Lecture Notes: An Antibody Fv Against an Acidic, Greasy Site on a Knr4/Smi1-like Domain

The target is a Knr4/Smi1-like domain-containing protein from Bacillales. The site studied here poses a mixed chemical problem: acidic side chains, which call for positive charge, sit among nonpolar and aromatic ones, which call for greasy contact. A binder must satisfy both at once, without bulk or charge in the wrong place.

The binder is an antibody Fv, made of a heavy-chain variable domain (VH) and a light-chain variable domain (VL). Its CDR loops, H1 to H3 and L1 to L3, are the usual contact regions. Everything below, structures and outcomes alike, is a prediction model's reading of the interface; nothing was measured at the bench.

Target sequence: MAEIFGSHKNLSLEQIEKFEIEYNVKLTKLYKIFLLKWNGGKVAPNLFTISGEQGRSVLNVFYGIGDMYDNLADFIDIMDERLPAGFIPIGDDPAGNAICLGTKEPYYEKIYFWDHEQEPENSDDMSNMYFLANNIEEFLNSLYGEDEQNNS

Starting design, VH and VL: VH: EVQLLESGGGLVQPGGSLRLSCAASGFTFSDFAMSWVRQAPGKGLEWVSAIDDDGGSTYYADSVKGRFTISRDNSKNTLYLQMNSLRAEDTAVYYCVKGLLKKIKFGIFIIDSWGRGTTVTVSS VL: QSVLTQPPSVSEAPGQRVTIACSGSSSNIGRHPVSWYQQLPGKAPTLLIYYSKRRPSGVSDRFSGSKSGTSASLAISGLQSEDEADYYCAASDSSTNSLVFGGGTKVTVL

Folding the sequences together gives this model.
Amino acid sequence: MAEIFGSHKNLSLEQIEKFEIEYNVKLTKLYKIFLLKWNGGKVAPNLFTISGEQGRSVLNVFYGIGDMYDNLADFIDIMDERLPAGFIPIGDDPAGNAICLGTKEPYYEKIYFWDHEQEPENSDDMSNMYFLANNIEEFLNSLYGEDEQNNS
Amino acid sequence: EVQLLESGGGLVQPGGSLRLSCAASGFTFSDFAMSWVRQAPGKGLEWVSAIDDDGGSTYYADSVKGRFTISRDNSKNTLYLQMNSLRAEDTAVYYCVKGLLKKIKFGIFIIDSWGRGTTVTVSS
Amino acid sequence: QSVLTQPPSVSEAPGQRVTIACSGSSSNIGRHPVSWYQQLPGKAPTLLIYYSKRRPSGVSDRFSGSKSGTSASLAISGLQSEDEADYYCAASDSSTNSLVFGGGTKVTVL
């Protein structure tokens, strides 16, 4: 089970809903449950597999709601018009790639990897988007450490 | 309080070299991308180069590629710009600038803080 | 020629509103957030607006930014003599992997 640490001040459902109104975004059910437990933070273990072809990466941080450095509002603004419609960034890796949450069908709740080195001309082109998990909880449960890869 | 103190500017002949330094304080230097921006006399701002927080990625304007090298020493809280094969058009005030973000994330550079600049004059 | 296009100067009387246009392309403003920098005479620039519309702590709410398509705008309301400066827009450019600036706009208070 992955452990989240360095999480920020706990959120109420009211604060999350105020954020949704202010930034005109509709967060997903399971992701809001996640935010109620952990307002951003670092994760251990933090390795994840993108695919056999793309390899693996390291989860750097989940964004939180508030005035912290790695905040959700700022990265939604940064990635505005760069992500396919119906996605928001919720975290990143050390190389500047994004971990994204689908907010609308057919990607509702789904977690994707966005590869900045393969960014397409049309932001709705999914060619640099790689499926990671069906929801945030599944993604957390998929994280592993270096020792797990070395075990036989 | 963020402080960025540039040094190493001066008068140099065309074809010469200079090394600029920027001593940083008032923030955790190793947490932020850094950059150099220059301004020729009476002209606008021109981006020169950028480096991510650990030095793993570097970026250069076309006008300086192959001649300039950005680097950092996080143990000394210092940013560097090695300038070789200098030309008259490199004459400018060079500003050390602190990025807003840790990485040059998603290809984005936003300047949070500026130094006071150091003057480089390339003249025969 | 600067990559982003700004008018070279604008002027207005004290208390009035000025706007500064910044025009770019799909590879810069159309894809990336805009920042604005104020350069007072003889000084280094300072950050005025980031993420197209946000103000850092300490920047007056008389300054506002906006972005639409491949264009951005800075507005200064309640114009004061201390607002006389050069103003630069900037954005990242994905076609050149660089930061690009506008040519700057000199604001004069009449």

Numbering runs sequentially along each chain as shown, not by an antibody scheme.

The target's acids here include Asp70, Asp74, Asp77 and Asp92; its greasy residues include Phe75, Ile78, Met79 and Trp114. In the starting design, VH Phe106 in CDR-H3 reaches most of the greasy patch, and its backbone hydrogen-bonds to the target's Arg82. VH Lys105 forms salt bridges with Asp70 and Asp92, and VL Arg54 with Asp74 and Asp77. Each step below changes the parent, meaning the best-ranked design so far.

Step 1. VL Gly30→Val, in CDR-L1, vs. the parent on predicted binding: advantage to the parent, which stays in place. Gly30 has no lasting contact with the target, so no lost interaction accounts for this. The model also settles on no reliable placement for the valine variant. Valine is bulkier than glycine, and the loop may tolerate that poorly, but this is only an inference.

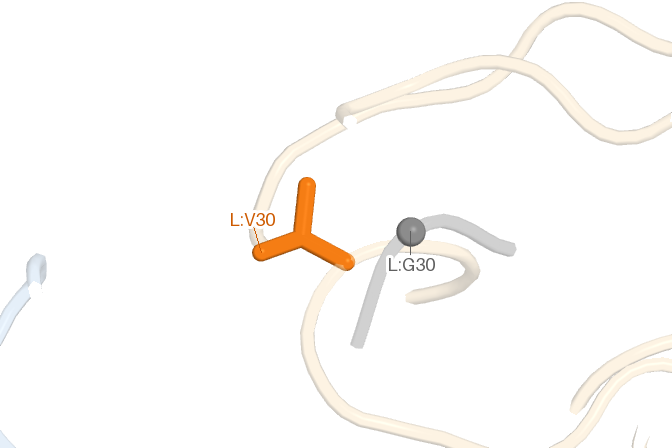
Close-up of VL Gly30→Val, with the old side chain gray, the new one orange and target residues blue wherever they are near enough to be drawn; here none is. These views use one predicted model apiece and draw its polar contacts as dashes; the description keeps to bonds found in a majority of the models.

Step 2. VL Arg54→His, in CDR-L2, is a predicted loss for binding, and the parent is kept. Arg54 rests against the target's Tyr23 and forms salt bridges with its Asp74 and Asp77. The histidine variant has no trustworthy pose, so its contacts cannot be listed. A likely reason is charge: histidine is mostly neutral near neutral pH, whereas arginine is reliably positive beside these two acids.

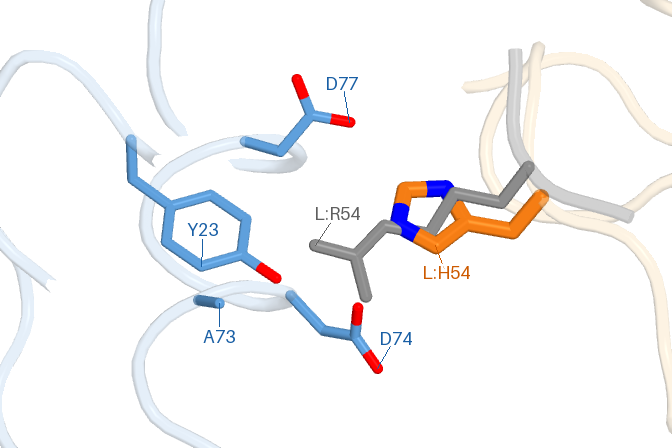
Close-up of VL Arg54→His near the target's Tyr23, Ala73, Asp74 and Asp77.

Step 3. Consider VL Arg54→Glu, at the same CDR-L2 position, which is predicted to worsen binding. The parent again carries on. The old contacts are those of step 2: Tyr23, plus salt bridges to the target's Asp74 and Asp77. The model is unsure where the glutamate variant sits, but the chemistry suggests a reason, since a negative side chain replaces a positive one in an acidic neighborhood.

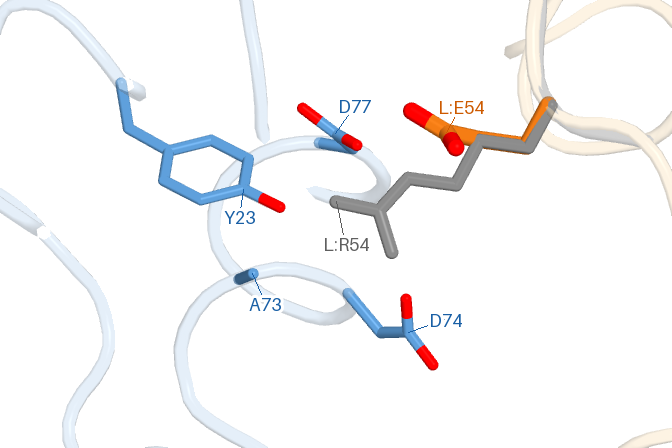
Close-up of VL Arg54→Glu, the variant laid onto the earlier design's pose, with the target's Tyr23, Ala73, Asp74 and Asp77.

Step 4. VL Pro33→Ala, in CDR-L1, is expected to render the binder less potent at binding the target, so the parent is unchanged. Pro33 makes only slight contact with the target's Ile78, and the alanine variant yields no dependable pose. Alanine offers less nonpolar surface, which may contribute, but so light a contact does not fully explain the result.

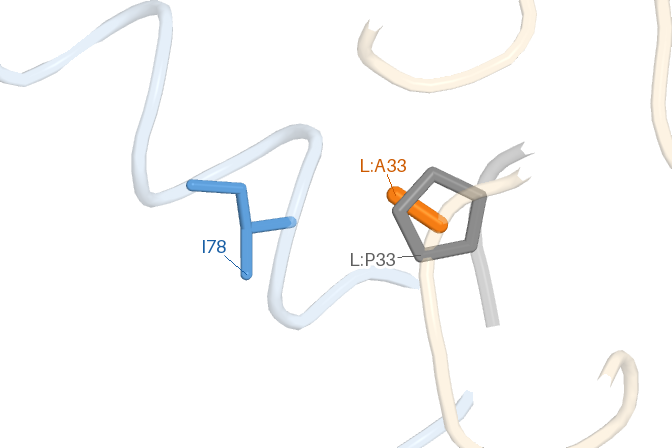
Close-up of VL Pro33→Ala near the target's Ile78.

Step 5. VL Arg31→Asn, also in CDR-L1, vs. the parent on predicted binding: advantage to the parent, which is retained. Arg31 lies at the edge of the site, lightly touching the target's Arg82, Glu119, Pro120 and Glu121. The asparagine variant is not placed with confidence. Asparagine is polar but uncharged, so the loss of a positive charge near two glutamates is a plausible cause.

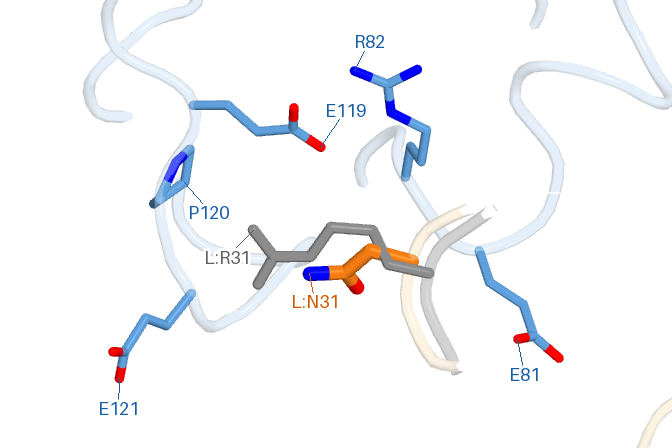
Close-up of VL Arg31→Asn near the target's Glu81, Arg82, Glu119, Pro120 and Glu121.

Step 6. VH Phe32→Leu, in CDR-H1, is a predicted gain for binding, and the leucine version becomes the parent. Both side chains lie against the target's Tyr69, so the local contact is kept. Elsewhere, the VL Arg31 side chain gains a hydrogen bond to the backbone of the target's Pro120, while VH Leu101 loses its contact with Phe75. Leucine is smaller than phenylalanine and not aromatic, which may suit this spot, though the contacts do not settle the matter.

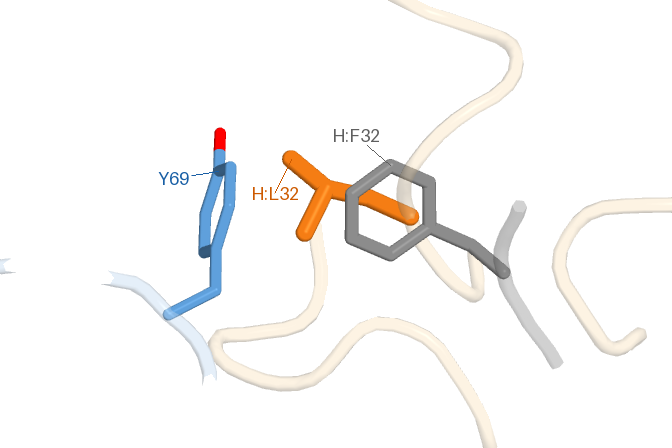
Close-up of VH Phe32→Leu near the target's Tyr69.

Step 7. Consider VH Lys105→Arg, in CDR-H3, which is predicted to leave binding about where it was. The parent keeps its lysine. Before and after, residue 105 bridges to the target's Asp70 and Asp92 and lies against Phe75. That fits the tie: both side chains are positively charged, and here the model lets both do the same job.

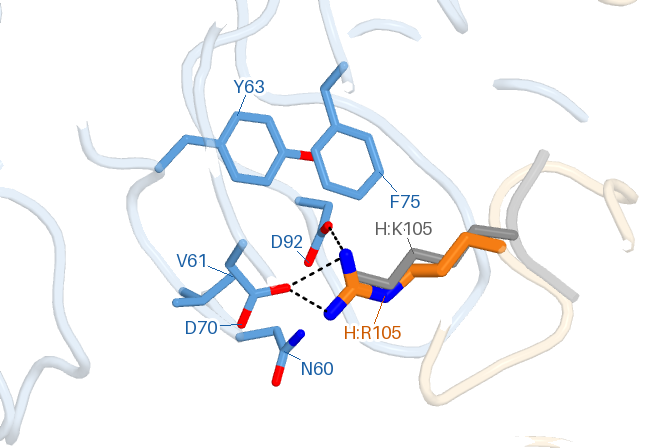
Close-up of VH Lys105→Arg near the target's Asn60, Val61, Tyr63, Asp70, Phe75 and Asp92.

Step 8. VH Ile108→Ala, in CDR-H3, is predicted to render the binder more potent at binding the target, and alanine is carried forward. Residue 108 touches the target's Ile78 in both versions. With alanine, VH Phe106 also reaches Ile78, while VL Arg54 loses its salt bridge to Asp74. One inference is that the smaller side chain leaves Phe106 more room, a benefit that would have to outweigh the lost bridge.

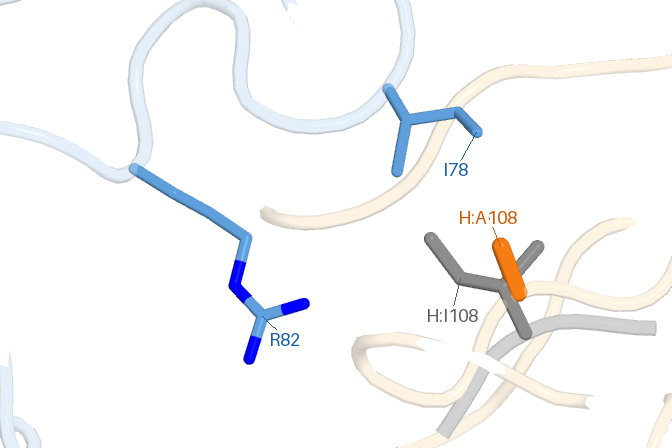
Close-up of VH Ile108→Ala near the target's Ile78 and Arg82.

Step 9. VH Leu100→Arg, in CDR-H3, vs. the parent on predicted binding: advantage to the variant, which becomes the new parent. Leu100 only grazes the target's Tyr69. Arg100 instead forms a salt bridge with the target's Asp74. The probable reason is simple charge pairing: a nonpolar side chain doing little gives way to a positive one that meets an acid.

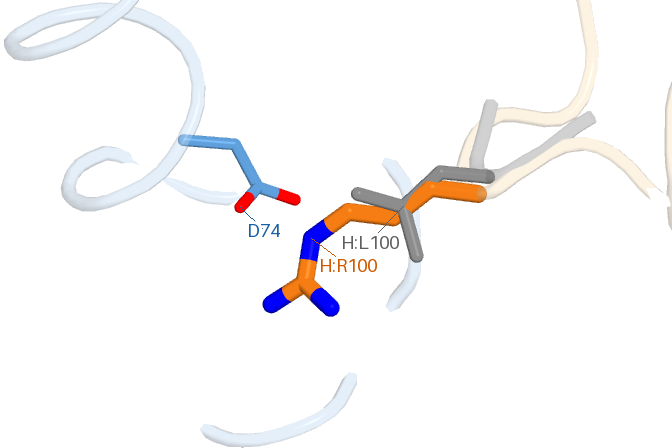
Close-up of VH Leu100→Arg near the target's Asp74.

Step 10. VH Lys105→Arg, tried now in the updated parent, is a predicted loss for binding, and lysine stays. Lys105 bridges to the target's Asp70 and Asp92 and lies against Phe75 and Asp92. Arg105 keeps the Asp92 bridge and the Phe75 contact and adds Gly96, but loses the bridge to Asp70. VH Phe106 also loses Phe75, Ile78 and Met79. Charge is conserved, so arginine's larger size may be what disturbs this setting, although the same swap tied in step 7, when both bridges held.

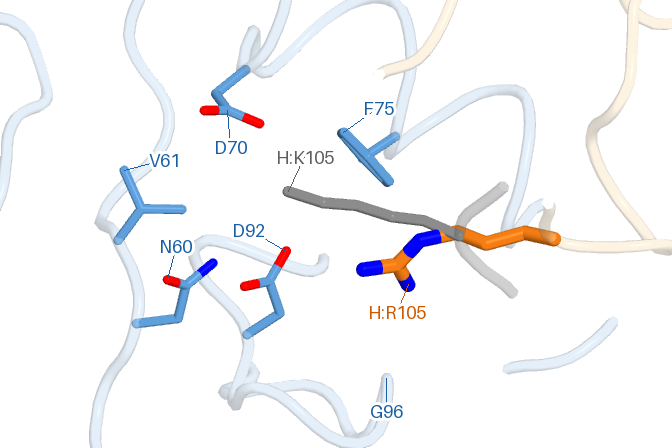
Close-up of VH Lys105→Arg in the updated parent, near the target's Asn60, Val61, Asp70, Phe75, Asp92 and Gly96.

Step 11. Consider VL Arg54→Asp, in CDR-L2, which is predicted to worsen binding by a wide margin. The parent is kept. Its Arg54 lies against the target's Tyr23 and bridges to Asp77. Asp54 instead places a negative charge close to that same Asp77. Repulsion between like charges, added to the loss of the salt bridge, is the likely explanation.

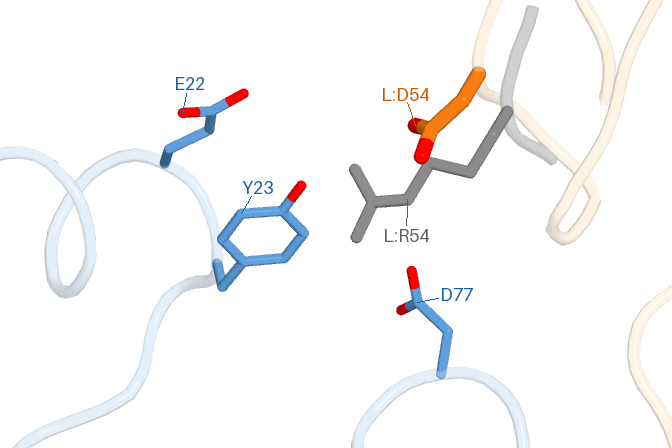
Close-up of VL Arg54→Asp near the target's Glu22, Tyr23 and Asp77.

Step 12. VH Leu32→Tyr, in CDR-H1, is predicted to render the binder far less potent at binding the target, and leucine remains in the parent. Both side chains rest against the target's Tyr69, so the listed contacts do not explain so large a drop. Together with step 6, the result hints that a bulky aromatic ring is poorly suited to this position, but the cause stays open.

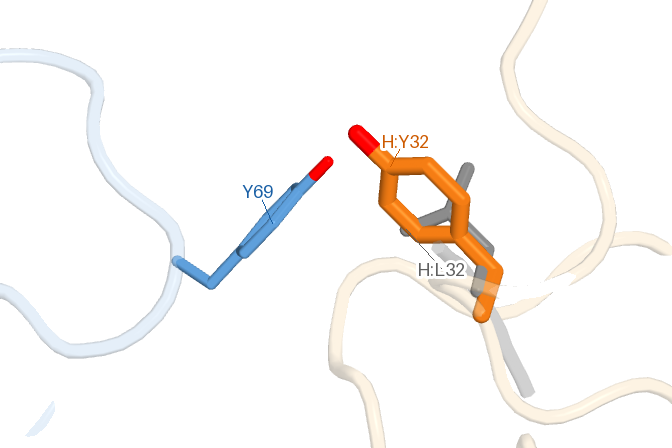
Close-up of VH Leu32→Tyr near the target's Tyr69.

Step 13. VH Lys105→Leu, in CDR-H3, vs. the parent on predicted binding: advantage to the parent, which does not change. Lysine's salt bridges to the target's Asp70 and Asp92 vanish, as does its contact with Phe75; Leu105 only brushes Gly96. VL Tyr51 also loses a hydrogen bond to Asp74. The natural inference is that an uncharged side chain cannot answer the two acids.

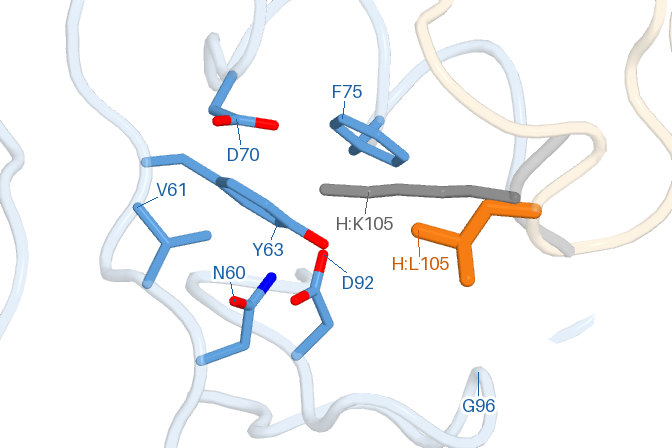
Close-up of VH Lys105→Leu near the target's Asn60, Val61, Tyr63, Asp70, Phe75, Asp92 and Gly96.

Step 14. VH Ile110→Leu, in CDR-H3, is a predicted gain for binding, and leucine enters the parent. Ile110 has no lasting contact with the target, whereas Leu110 lies against its Ile78. In exchange, VH Ala108 loses its own contact with Ile78. The two side chains are isomers of equal size and similar greasiness, so the difference probably lies in shape, with leucine better able to meet Ile78.

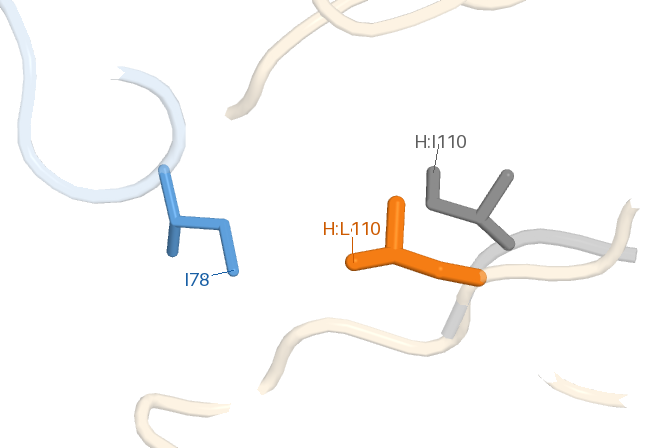
Close-up of VH Ile110→Leu near the target's Ile78.

Step 15. Consider VH Phe106→Trp, in CDR-H3, which is predicted to worsen binding severely. Phenylalanine is kept. It touches the target's Phe75, Ile78, Met79, Gly96, Asn97, Ala98 and Trp114, and its backbone hydrogen-bonds to Arg82. Tryptophan keeps that backbone bond and most of the contacts, and its side chain gains a hydrogen bond to the backbone of Gly96, but Ile78 and Asn97 are lost. The larger ring may simply fit less well.

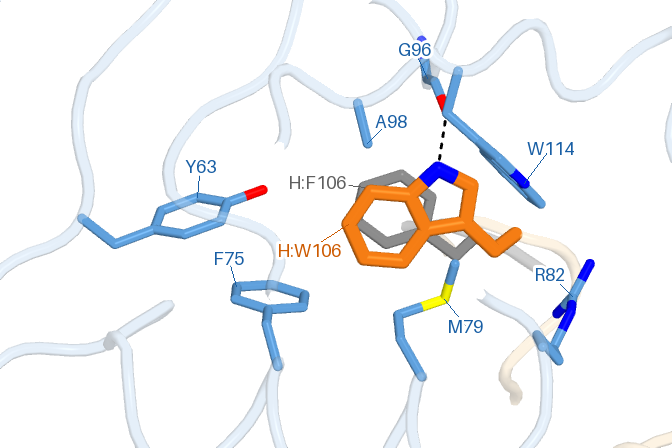
Close-up of VH Phe106→Trp near the target's Tyr63, Phe75, Met79, Arg82, Gly96, Ala98 and Trp114.

Step 16. VH Lys105→Leu, repeated in the current parent, is predicted to render the binder far less potent at binding the target. Lysine stays. The bridges to the target's Asp70 and Asp92 go, leaving Leu105 a faint touch on Arg82. VH Lys102 loses Tyr69, and VH Phe106 loses Met79 and Asn97. VH Ala108 regains Ile78, and the VL Arg31 side chain gains hydrogen bonds to the backbones of Pro120 and Glu121, yet these do not compensate. As in step 13, missing positive charge is the likeliest cause.

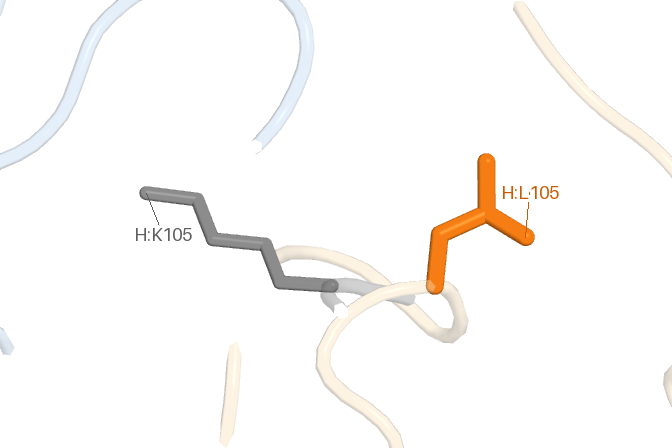
Close-up of VH Lys105→Leu in the current parent, the old binder laid onto the new pose, with no target residue close enough to be drawn.

Step 17. VH Phe106→Tyr, in CDR-H3, vs. the parent on predicted binding: a large advantage to the parent, which stands. Tyrosine keeps the backbone hydrogen bond to the target's Arg82 and the contacts with Phe75, Met79, Gly96, Ala98 and Trp114, but loses Ile78 and Asn97. Tyrosine differs from phenylalanine by one hydroxyl group, so added polarity in a largely greasy setting may be the problem.

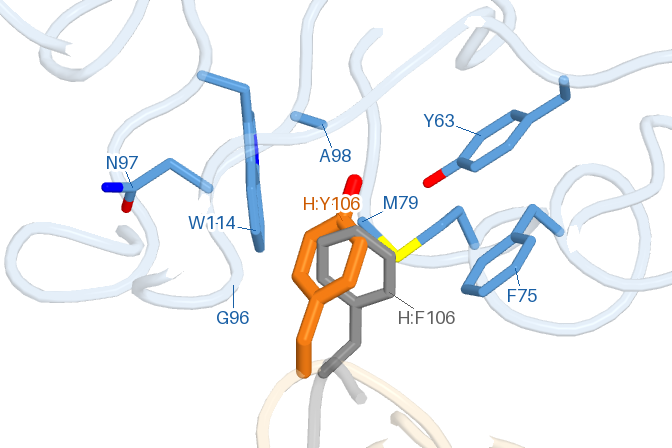
Close-up of VH Phe106→Tyr near the target's Tyr63, Phe75, Met79, Gly96, Asn97, Ala98 and Trp114.

The best design overall is the parent from step 14. It carries VH Phe32→Leu, Leu100→Arg, Ile108→Ala and Ile110→Leu, with VL unchanged, and is predicted to bind far better than the starting design.

Final design, VH and VL: VH: EVQLLESGGGLVQPGGSLRLSCAASGFTFSDLAMSWVRQAPGKGLEWVSAIDDDGGSTYYADSVKGRFTISRDNSKNTLYLQMNSLRAEDTAVYYCVKGRLKKIKFGAFLIDSWGRGTTVTVSS VL: QSVLTQPPSVSEAPGQRVTIACSGSSSNIGRHPVSWYQQLPGKAPTLLIYYSKRRPSGVSDRFSGSKSGTSASLAISGLQSEDEADYYCAASDSSTNSLVFGGGTKVTVL

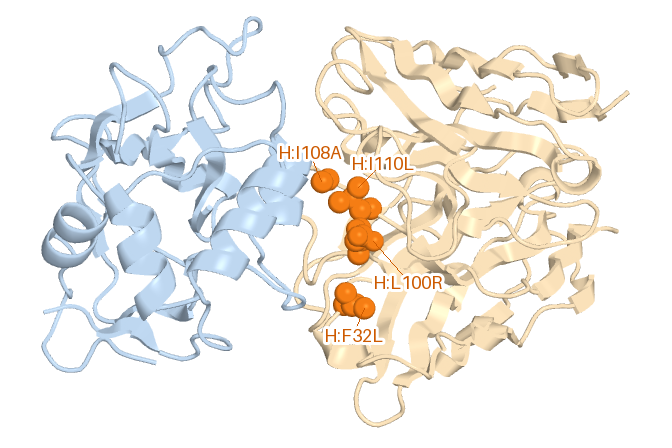
The whole final complex, with the target pale blue, the binder pale orange and the side chains that differ from the start shown as orange spheres.

What does this target want from a binder? The predictions favor a greasy center ringed by positive charge. At the center is VH 106, where phenylalanine outranks both tryptophan and tyrosine: the position seems to want an aromatic side chain that is neither larger nor more polar. Beside it, VH 105 wants positive charge. Leucine loses there in two different parents. Arginine ties once and loses once, so lysine is the safer choice.

Two more positions answer the acids. Arginine at VH 100 is favored over leucine and pairs with the target's Asp74. Arginine at VL 54 is favored over histidine, glutamate and aspartate, and in the final model it pairs with Asp77. Negative charge at VL 54 is best avoided. At VL 31, arginine is favored over asparagine, and the final model pairs it with the target's Glu119.

Around the target's Ile78 and Tyr69, modest nonpolar side chains do well. The predictions favor alanine over isoleucine at VH 108, leucine over isoleucine at VH 110, and leucine over either phenylalanine or tyrosine at VH 32, though the contacts do not show why the rings fare worse. In CDR-L1, keeping VL Gly30 and Pro33 is favored, but each was tested with a single replacement whose pose was uncertain.

The broader lesson is that context matters. The same arginine at VH 105 was harmless in one parent and costly in another, so a substitution is best judged again whenever its neighbors change.